Researcher: The target is a TNase-like domain-containing protein from unclassified Desulfobulbaceae: MLKIHFLLLFLTCVMWFSEGHADPTFTAVVTKIIDGDSIVVKNGKKYIEVRFYGIDCPEWNQHSATLAKRYIKSWIYKKKVVIAPQYHDSYGRLVALIEHNGQDVNGGLVKSGMAWVYPKYCKKKVCEKWREDQSSAKGESRGLWESMEPVPPWQWKRMHH

The starting design is an 87-residue minibinder: MPSREELLELLRRFEEEFDEAFNAIFAQLFEAADEAEEEAEENEEDGEPGEEAQALLQAYDDLLVELLRYRRRFRRFMRELREELQQ

Predicted complex (target, then binder):
Amino acid sequence: MLKIHFLLLFLTCVMWFSEGHADPTFTAVVTKIIDGDSIVVKNGKKYIEVRFYGIDCPEWNQHSATLAKRYIKSWIYKKKVVIAPQYHDSYGRLVALIEHNGQDVNGGLVKSGMAWVYPKYCKKKVCEKWREDQSSAKGESRGLWESMEPVPPWQWKRMHH
Amino acid sequence: MPSREELLELLRRFEEEFDEAFNAIFAQLFEAADEAEEEAEENEEDGEPGEEAQALLQAYDDLLVELLRYRRRFRRFMRELREELQQ
């Protein structure tokens, strides 16, 4: 009786740890740039749609959208990237942190002026650094900050419906 | 009349079969698009692909995007249906 209780407790504990783990990081090849904040990666036989955690890219005009898409294509298209899953969104997309050659791709898009930090969803400690990088990109007029009055993507969507 | 558990299992199998078919089709189209892109780069004149090559590359891009939109709609529909069956 006592040995059975220890076994049941151990099995419960193991199952709890297993169920509580976040999805592990994995390496995959970038096979398509959908836009400046979403890509498709190939992992084995699966094609996975991935959205960059905590950032948002402009959609309001062809010039800004083309710049962001071209920038990320030149950086990671057909390259191996490390995907750190965070969660799945309501569309079933994998929202993730992405690295290439040890470099933070999410943060790099912000630093280059190709994306905004999205305040509603960017709640990790790294978001503080990304906000600083965003301020630097704005101060140096990089990427989307070349416009005198750029509109955040979420504000632009409200203005155009 | 099938039970709720039987319906949920049928939906699970349908999703698995859909995902397998989707990935196989996407792989073929991506490989064809990649070959077309490489050929267009090899035959560039004055730094650009010809008009027919540009149209073909655009058609592949449009098709791949539409496949991804279709998978999103399918997954949303399947999620909503499962949630309804589990109430």

Where do they meet?

Modeller: The binder's first helix lies against target Thr31, Val40, Lys46 and Tyr47. Its second covers target Ile34 and Val40 and reaches Glu49 and the Ser90 loop. Binder carboxylates pair with target Lys32, Lys73 and Lys78. Every structure and outcome here is a computed estimate, not a measurement.

Researcher: Does the first trial, Arg72Phe + Arg75Asn, improve recognition of the target?

Modeller: No, predicted recognition worsens. In the second helix, Phe72 touches target His88 and Gly92 but cannot keep arginine's salt bridge to target Glu49, while Asn75 loses a marginal contact. The binder shifts, giving up several first-helix contacts. We keep the starting design.

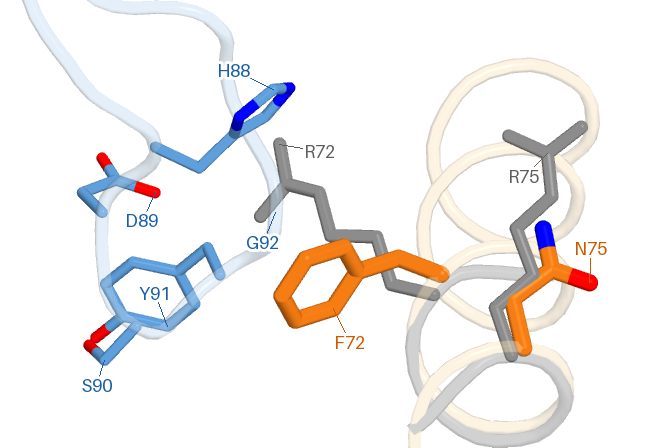
Arg72Phe + Arg75Asn near target His88 to Gly92, with the old binder laid onto the new pose, old side chains gray, new ones orange and target residues blue. In every panel, a dashed line is a polar contact in that particular model; the discussion ignores those that don't recur across predictions.

Researcher: How does Phe30Gln affect binding?

Modeller: Positively, by prediction, making this the best design so far. Both side chains rest against target Thr31, but binder Glu37 now also lies against target Tyr77, and Arg72 against target Arg93. The smaller, polar glutamine may let the helices settle differently.

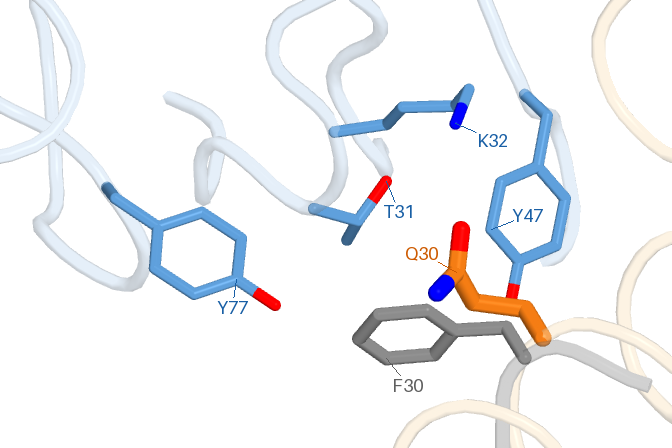
Phe30Gln with target Thr31, Lys32, Tyr47 and Tyr77.

Researcher: Is Phe26Asn + Ala27Lys + Leu68Gln + Arg72Met likely to hurt the interaction?

Modeller: Yes, it likely hurts badly, and is dropped. The model cannot place this binder reliably. Phe26, Ala27 and Leu68 had covered target Ile34, Val40 and Tyr47, a greasy patch that polar replacements presumably suit poorly. Methionine also cannot form a salt bridge with target Glu49, so the blame cannot be divided.

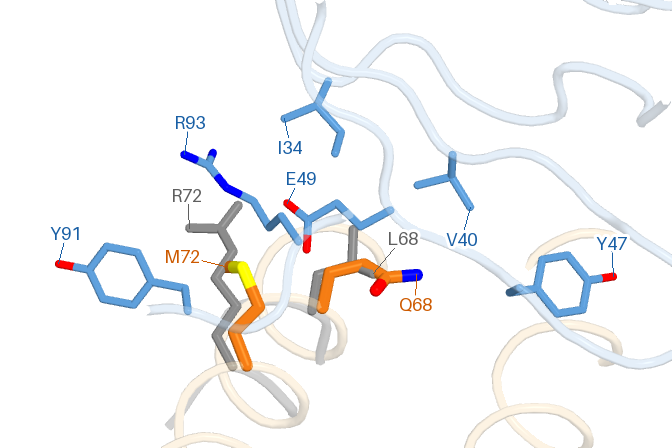
Arg72Met + Leu68Gln laid onto the earlier design's pose, near target Ile34, Val40, Glu49 and Tyr91.

Researcher: Does Leu8Gln + Glu37Asp + Arg71Asn + Arg75His improve recognition?

Modeller: No, predicted recognition is about unchanged, so none is kept. Asp37 retains the salt bridge to target Lys73 but loses target Tyr77, and Asn71 drops a hydrogen bond to target Tyr47's backbone. Gln8 and His75 make no lasting contact. The binder shifts, and new hydrogen bonds from Asn23 to target Lys45 and Gln30 to target Thr31 may compensate.

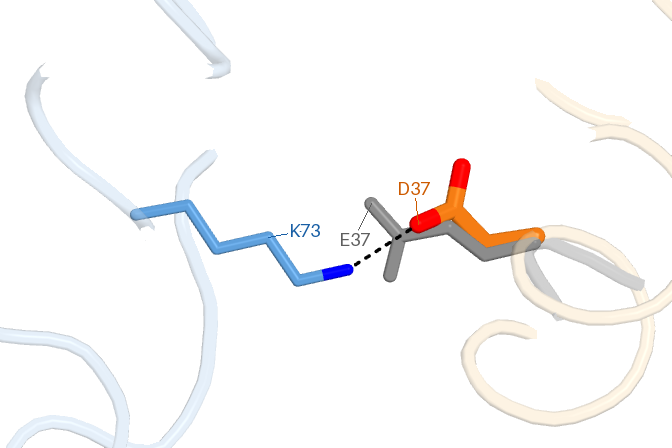
Glu37Asp beside target Lys73, with the old binder laid onto the new pose.

Researcher: What is the effect of Ala27Ser + Arg71Asn?

Modeller: Negative in the prediction, so both are discarded. Ser27 still meets target Tyr47, but the short Asn71 misses that residue's backbone, and binder Glu37 loses target Lys73. Asn71 also appeared in the preceding neutral trial, so it may not be solely responsible.

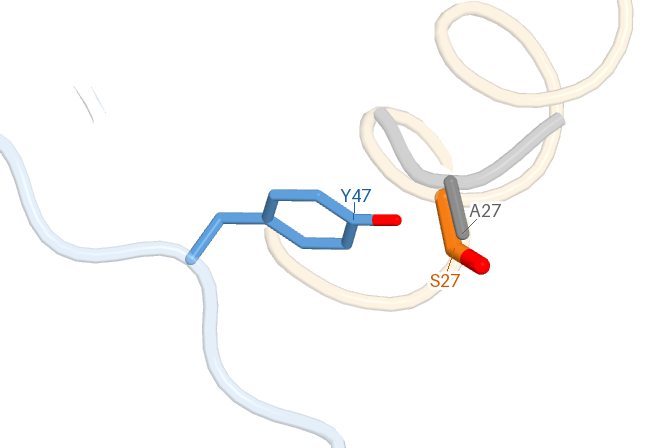
Ala27Ser beside target Tyr47.

Researcher: Would Val65Asp + Arg76His hurt the interaction?

Modeller: No, it is expected to help, and becomes the best design so far. Val65 only grazed target Lys32, whereas Asp65 forms a salt bridge with it. His76 turns a faint loop contact into a hydrogen bond to target Ser90's backbone and rests against target Tyr91, although binder Arg79 loses its own bond to Ser90. Either replacement could supply the gain.

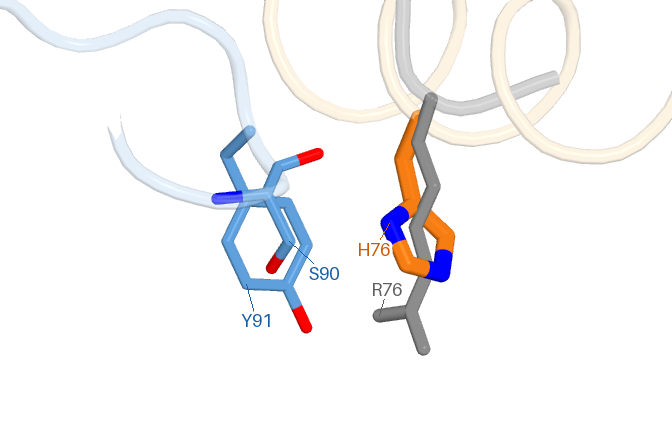
Arg76His with target Ser90 and Tyr91.

Researcher: Is recognition better with Glu41Asp + Arg75His?

Modeller: No, it is predicted to stay much the same, and neither is retained. Binder position 41 makes no lasting contact with either side chain, and His75, like the arginine, only skims the target loop.

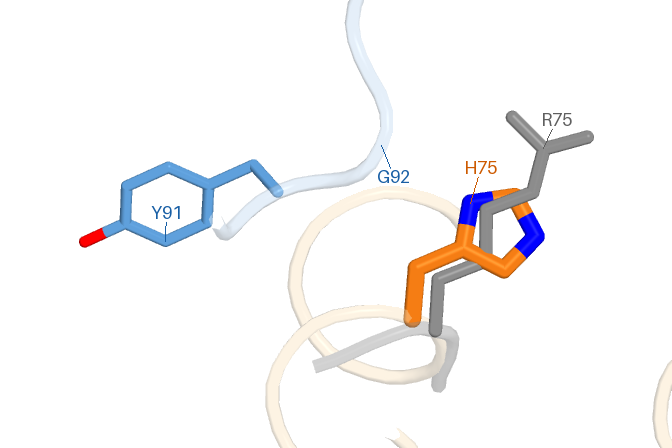
Arg75His near target Tyr91 and Gly92.

Researcher: What does Asp34Ala + Glu37Asp do to binding?

Modeller: The computed effect is negative, so we leave it behind. Ala34 has no charge to pair with target Lys78. Asp37, one carbon shorter than glutamate, loses the hydrogen bond and close fit to target Tyr77. Together they probably loosen this end of the first helix.

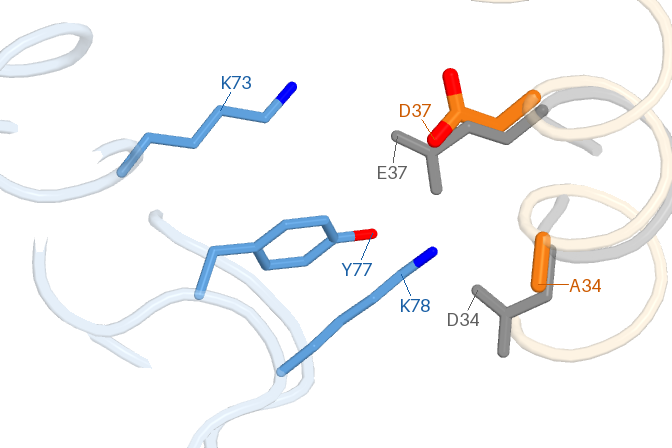
Glu37Asp + Asp34Ala near target Lys73, Tyr77 and Lys78.

Researcher: Is Gln30Tyr + Asp65Tyr + Leu68Val + Arg72Thr likely to hurt?

Modeller: Yes, severely in the prediction, and it is rejected. No dependable bound arrangement emerges. The replacements remove the charges that paired with target Lys32 and Glu49, shorten the leucine covering target Ile34 and Val40, and add bulk near target Thr31. Their separate effects are unresolved.

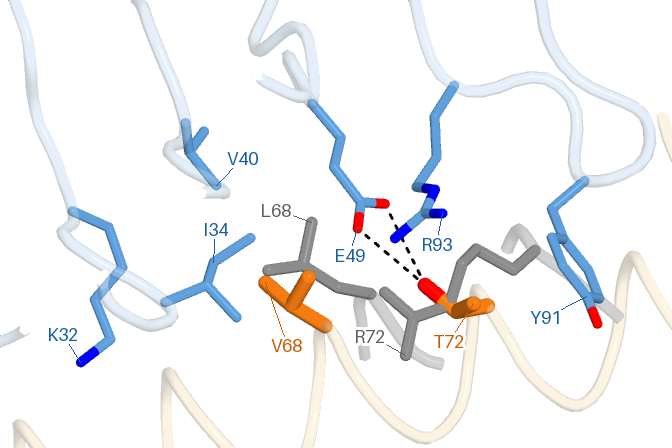
Arg72Thr + Leu68Val near target Lys32, Ile34, Val40, Glu49 and Tyr91.

Researcher: Does Ala36Leu improve recognition?

Modeller: No, modelled recognition is essentially unaffected, and alanine stays. Neither side chain at this first-helix position engages the target.

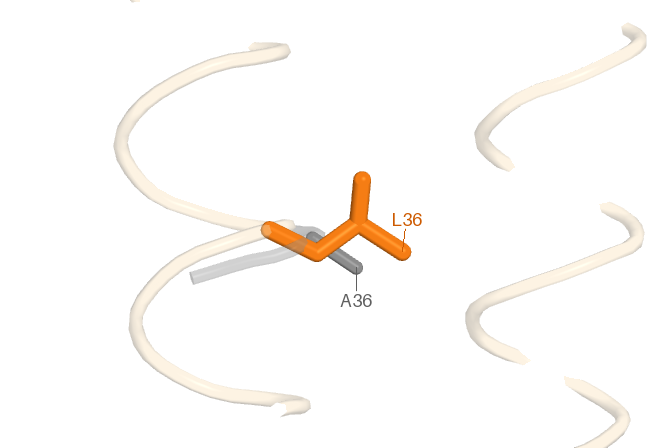
Ala36Leu, with no target residue close enough to be drawn.

Researcher: And the effect of Arg75His alone?

Modeller: Neutral, by prediction, so it is not adopted. Both side chains merely brush target Tyr91 and Gly92, suggesting the positive charge contributes little.

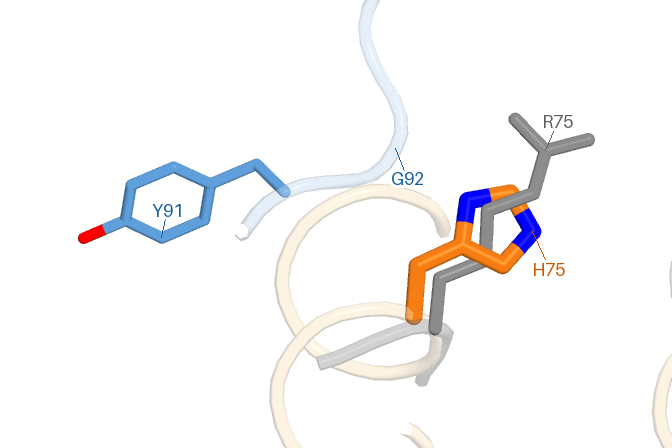
Arg75His beside target Tyr91 and Gly92.

Researcher: Would Arg79Phe harm the interaction?

Modeller: No, the predicted interaction stays about the same, and arginine remains. The ring leans against target Ser90 as the arginine does, a contact that apparently needs no charge.

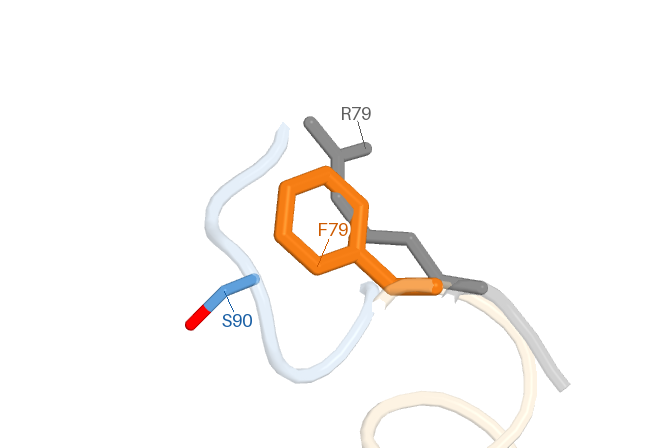
Arg79Phe beside target Ser90.

Researcher: Does Glu37Gln + Arg71Ile + Arg75Glu + His76Ser improve recognition?

Modeller: No, predicted recognition is far worse, so the set is dropped. Gln37 loses target Tyr77, Ile71 cannot donate a side-chain hydrogen bond to target Tyr47, and Glu75 leaves the loop. Ser76 gives up histidine's bond to target Ser90 and its fit against target Tyr91. Losses on both helices plausibly add up.

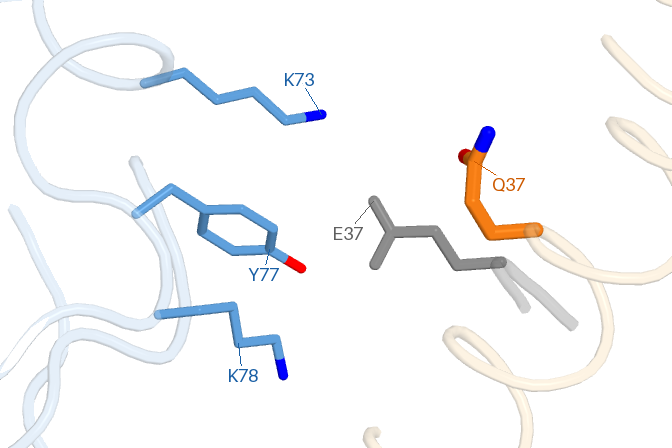
Glu37Gln near target Lys73, Tyr77 and Lys78.

Researcher: How does Arg71Tyr affect binding?

Modeller: Negatively, the model says, so arginine stays. Tyr71 loses the hydrogen bond to target Tyr47's backbone and finds no substitute, while binder Arg72 sits near the like-charged target Arg93. Arginine's long, flexible hydrogen-bond donor seems to fit better than a rigid ring.

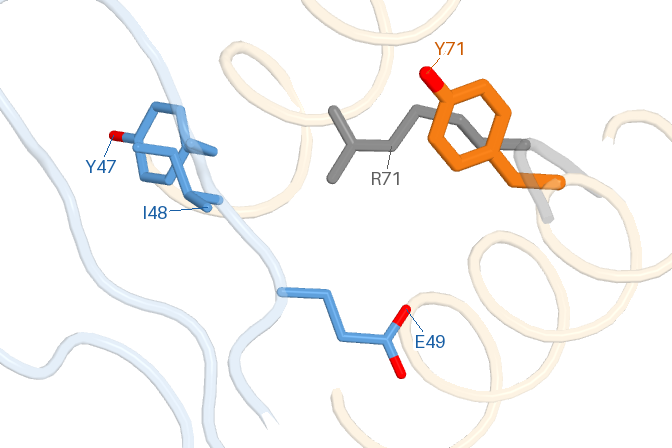
Arg71Tyr near target Tyr47, Ile48 and Glu49.

Researcher: Is Asn23Gln + Arg73Ala + Arg75His + Arg79Phe likely to hurt?

Modeller: No, it is predicted to help, giving the best design so far. The longer Gln23 keeps asparagine's contact with target Lys46 and bond to target Tyr47's backbone, and now also lies against Tyr47. His75 settles onto target Tyr91 and Gly92, Phe79 stays on target Ser90, and Ala73 touches nothing steadily. Binder Glu37 gains a salt bridge to target Lys78, and Arg71 switches its bond to target Gly92's backbone. His75 and Phe79 were each neutral alone, so the gain may come from the other two or the combination.

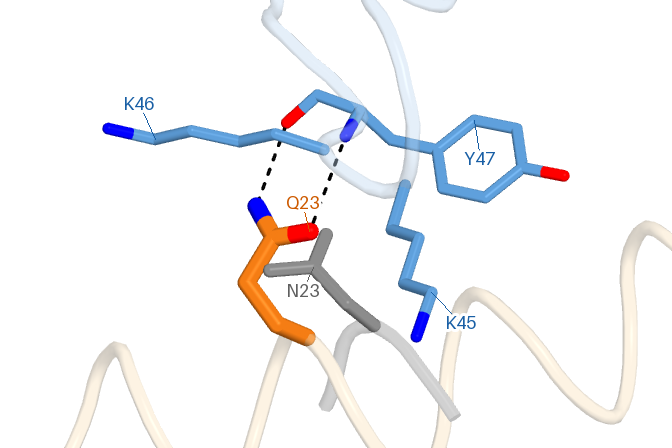
Asn23Gln with target Lys45, Lys46 and Tyr47.

Researcher: Does Gln30Tyr improve recognition?

Modeller: No, computed recognition hardly changes, so glutamine stays. Tyrosine keeps the contact with target Tyr47 and adds target Thr31, without evident benefit. The earlier gain from replacing phenylalanine therefore may not reflect size alone.

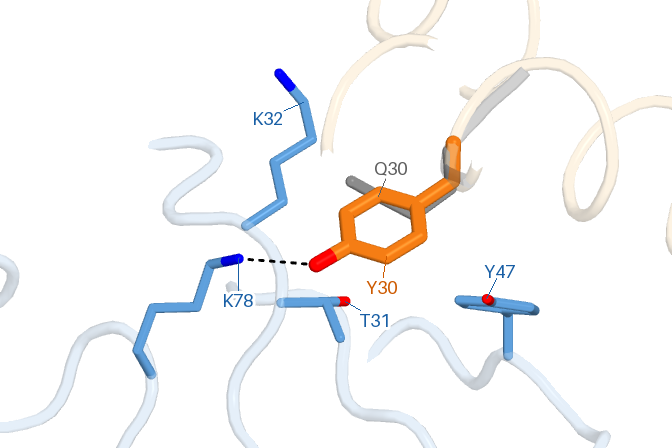
Gln30Tyr with target Thr31, Lys32, Tyr47 and Lys78.

Researcher: Which design is best overall?

Modeller: The one carrying Asn23Gln + Phe30Gln + Val65Asp + Arg73Ala + Arg75His + Arg76His + Arg79Phe. It is predicted to bind far better than the start, with a confidently modelled interface: MPSREELLELLRRFEEEFDEAFQAIFAQLQEAADEAEEEAEENEEDGEPGEEAQALLQAYDDLLDELLRYRRAFHHFMFELREELQQ

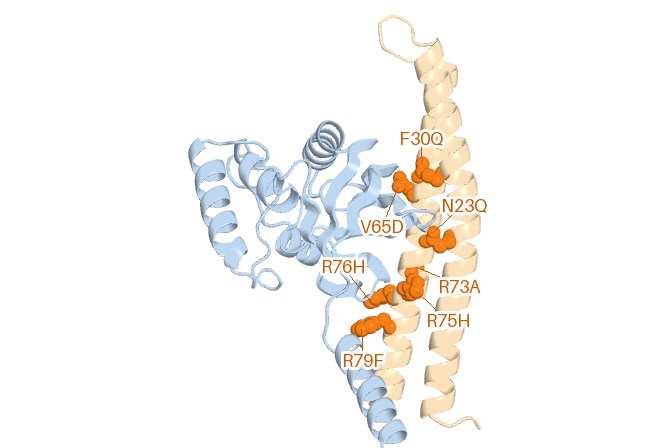
The final complex, with the target pale blue, the binder pale orange and side chains that differ from the start as orange spheres.

Researcher: What does this target want from a binder?

Modeller: The predictions favor a hydrophobic center, with binder Phe26, Ala27 and Leu68 over target Ile34, Val40 and Tyr47. Around it they favor carboxylates at binder positions 34, 37, 61 and 65 facing the target's lysines, with glutamate's reach at 37 for target Tyr77. Arg72 pairs with target Glu49, Gln23 and Arg71 bond to the target's backbone, and His76 fits target Ser90 and Tyr91. Position 30 takes glutamine or tyrosine, while 36, 41, 75 and 79 tolerate the conservative or isolated replacements tried.

They disfavor a tyrosine at 71 and combinations that make the center polar, remove salt bridges or strip away hydrogen bonds. Most of that evidence comes from grouped replacements, so it is firmer for regions than for single residues.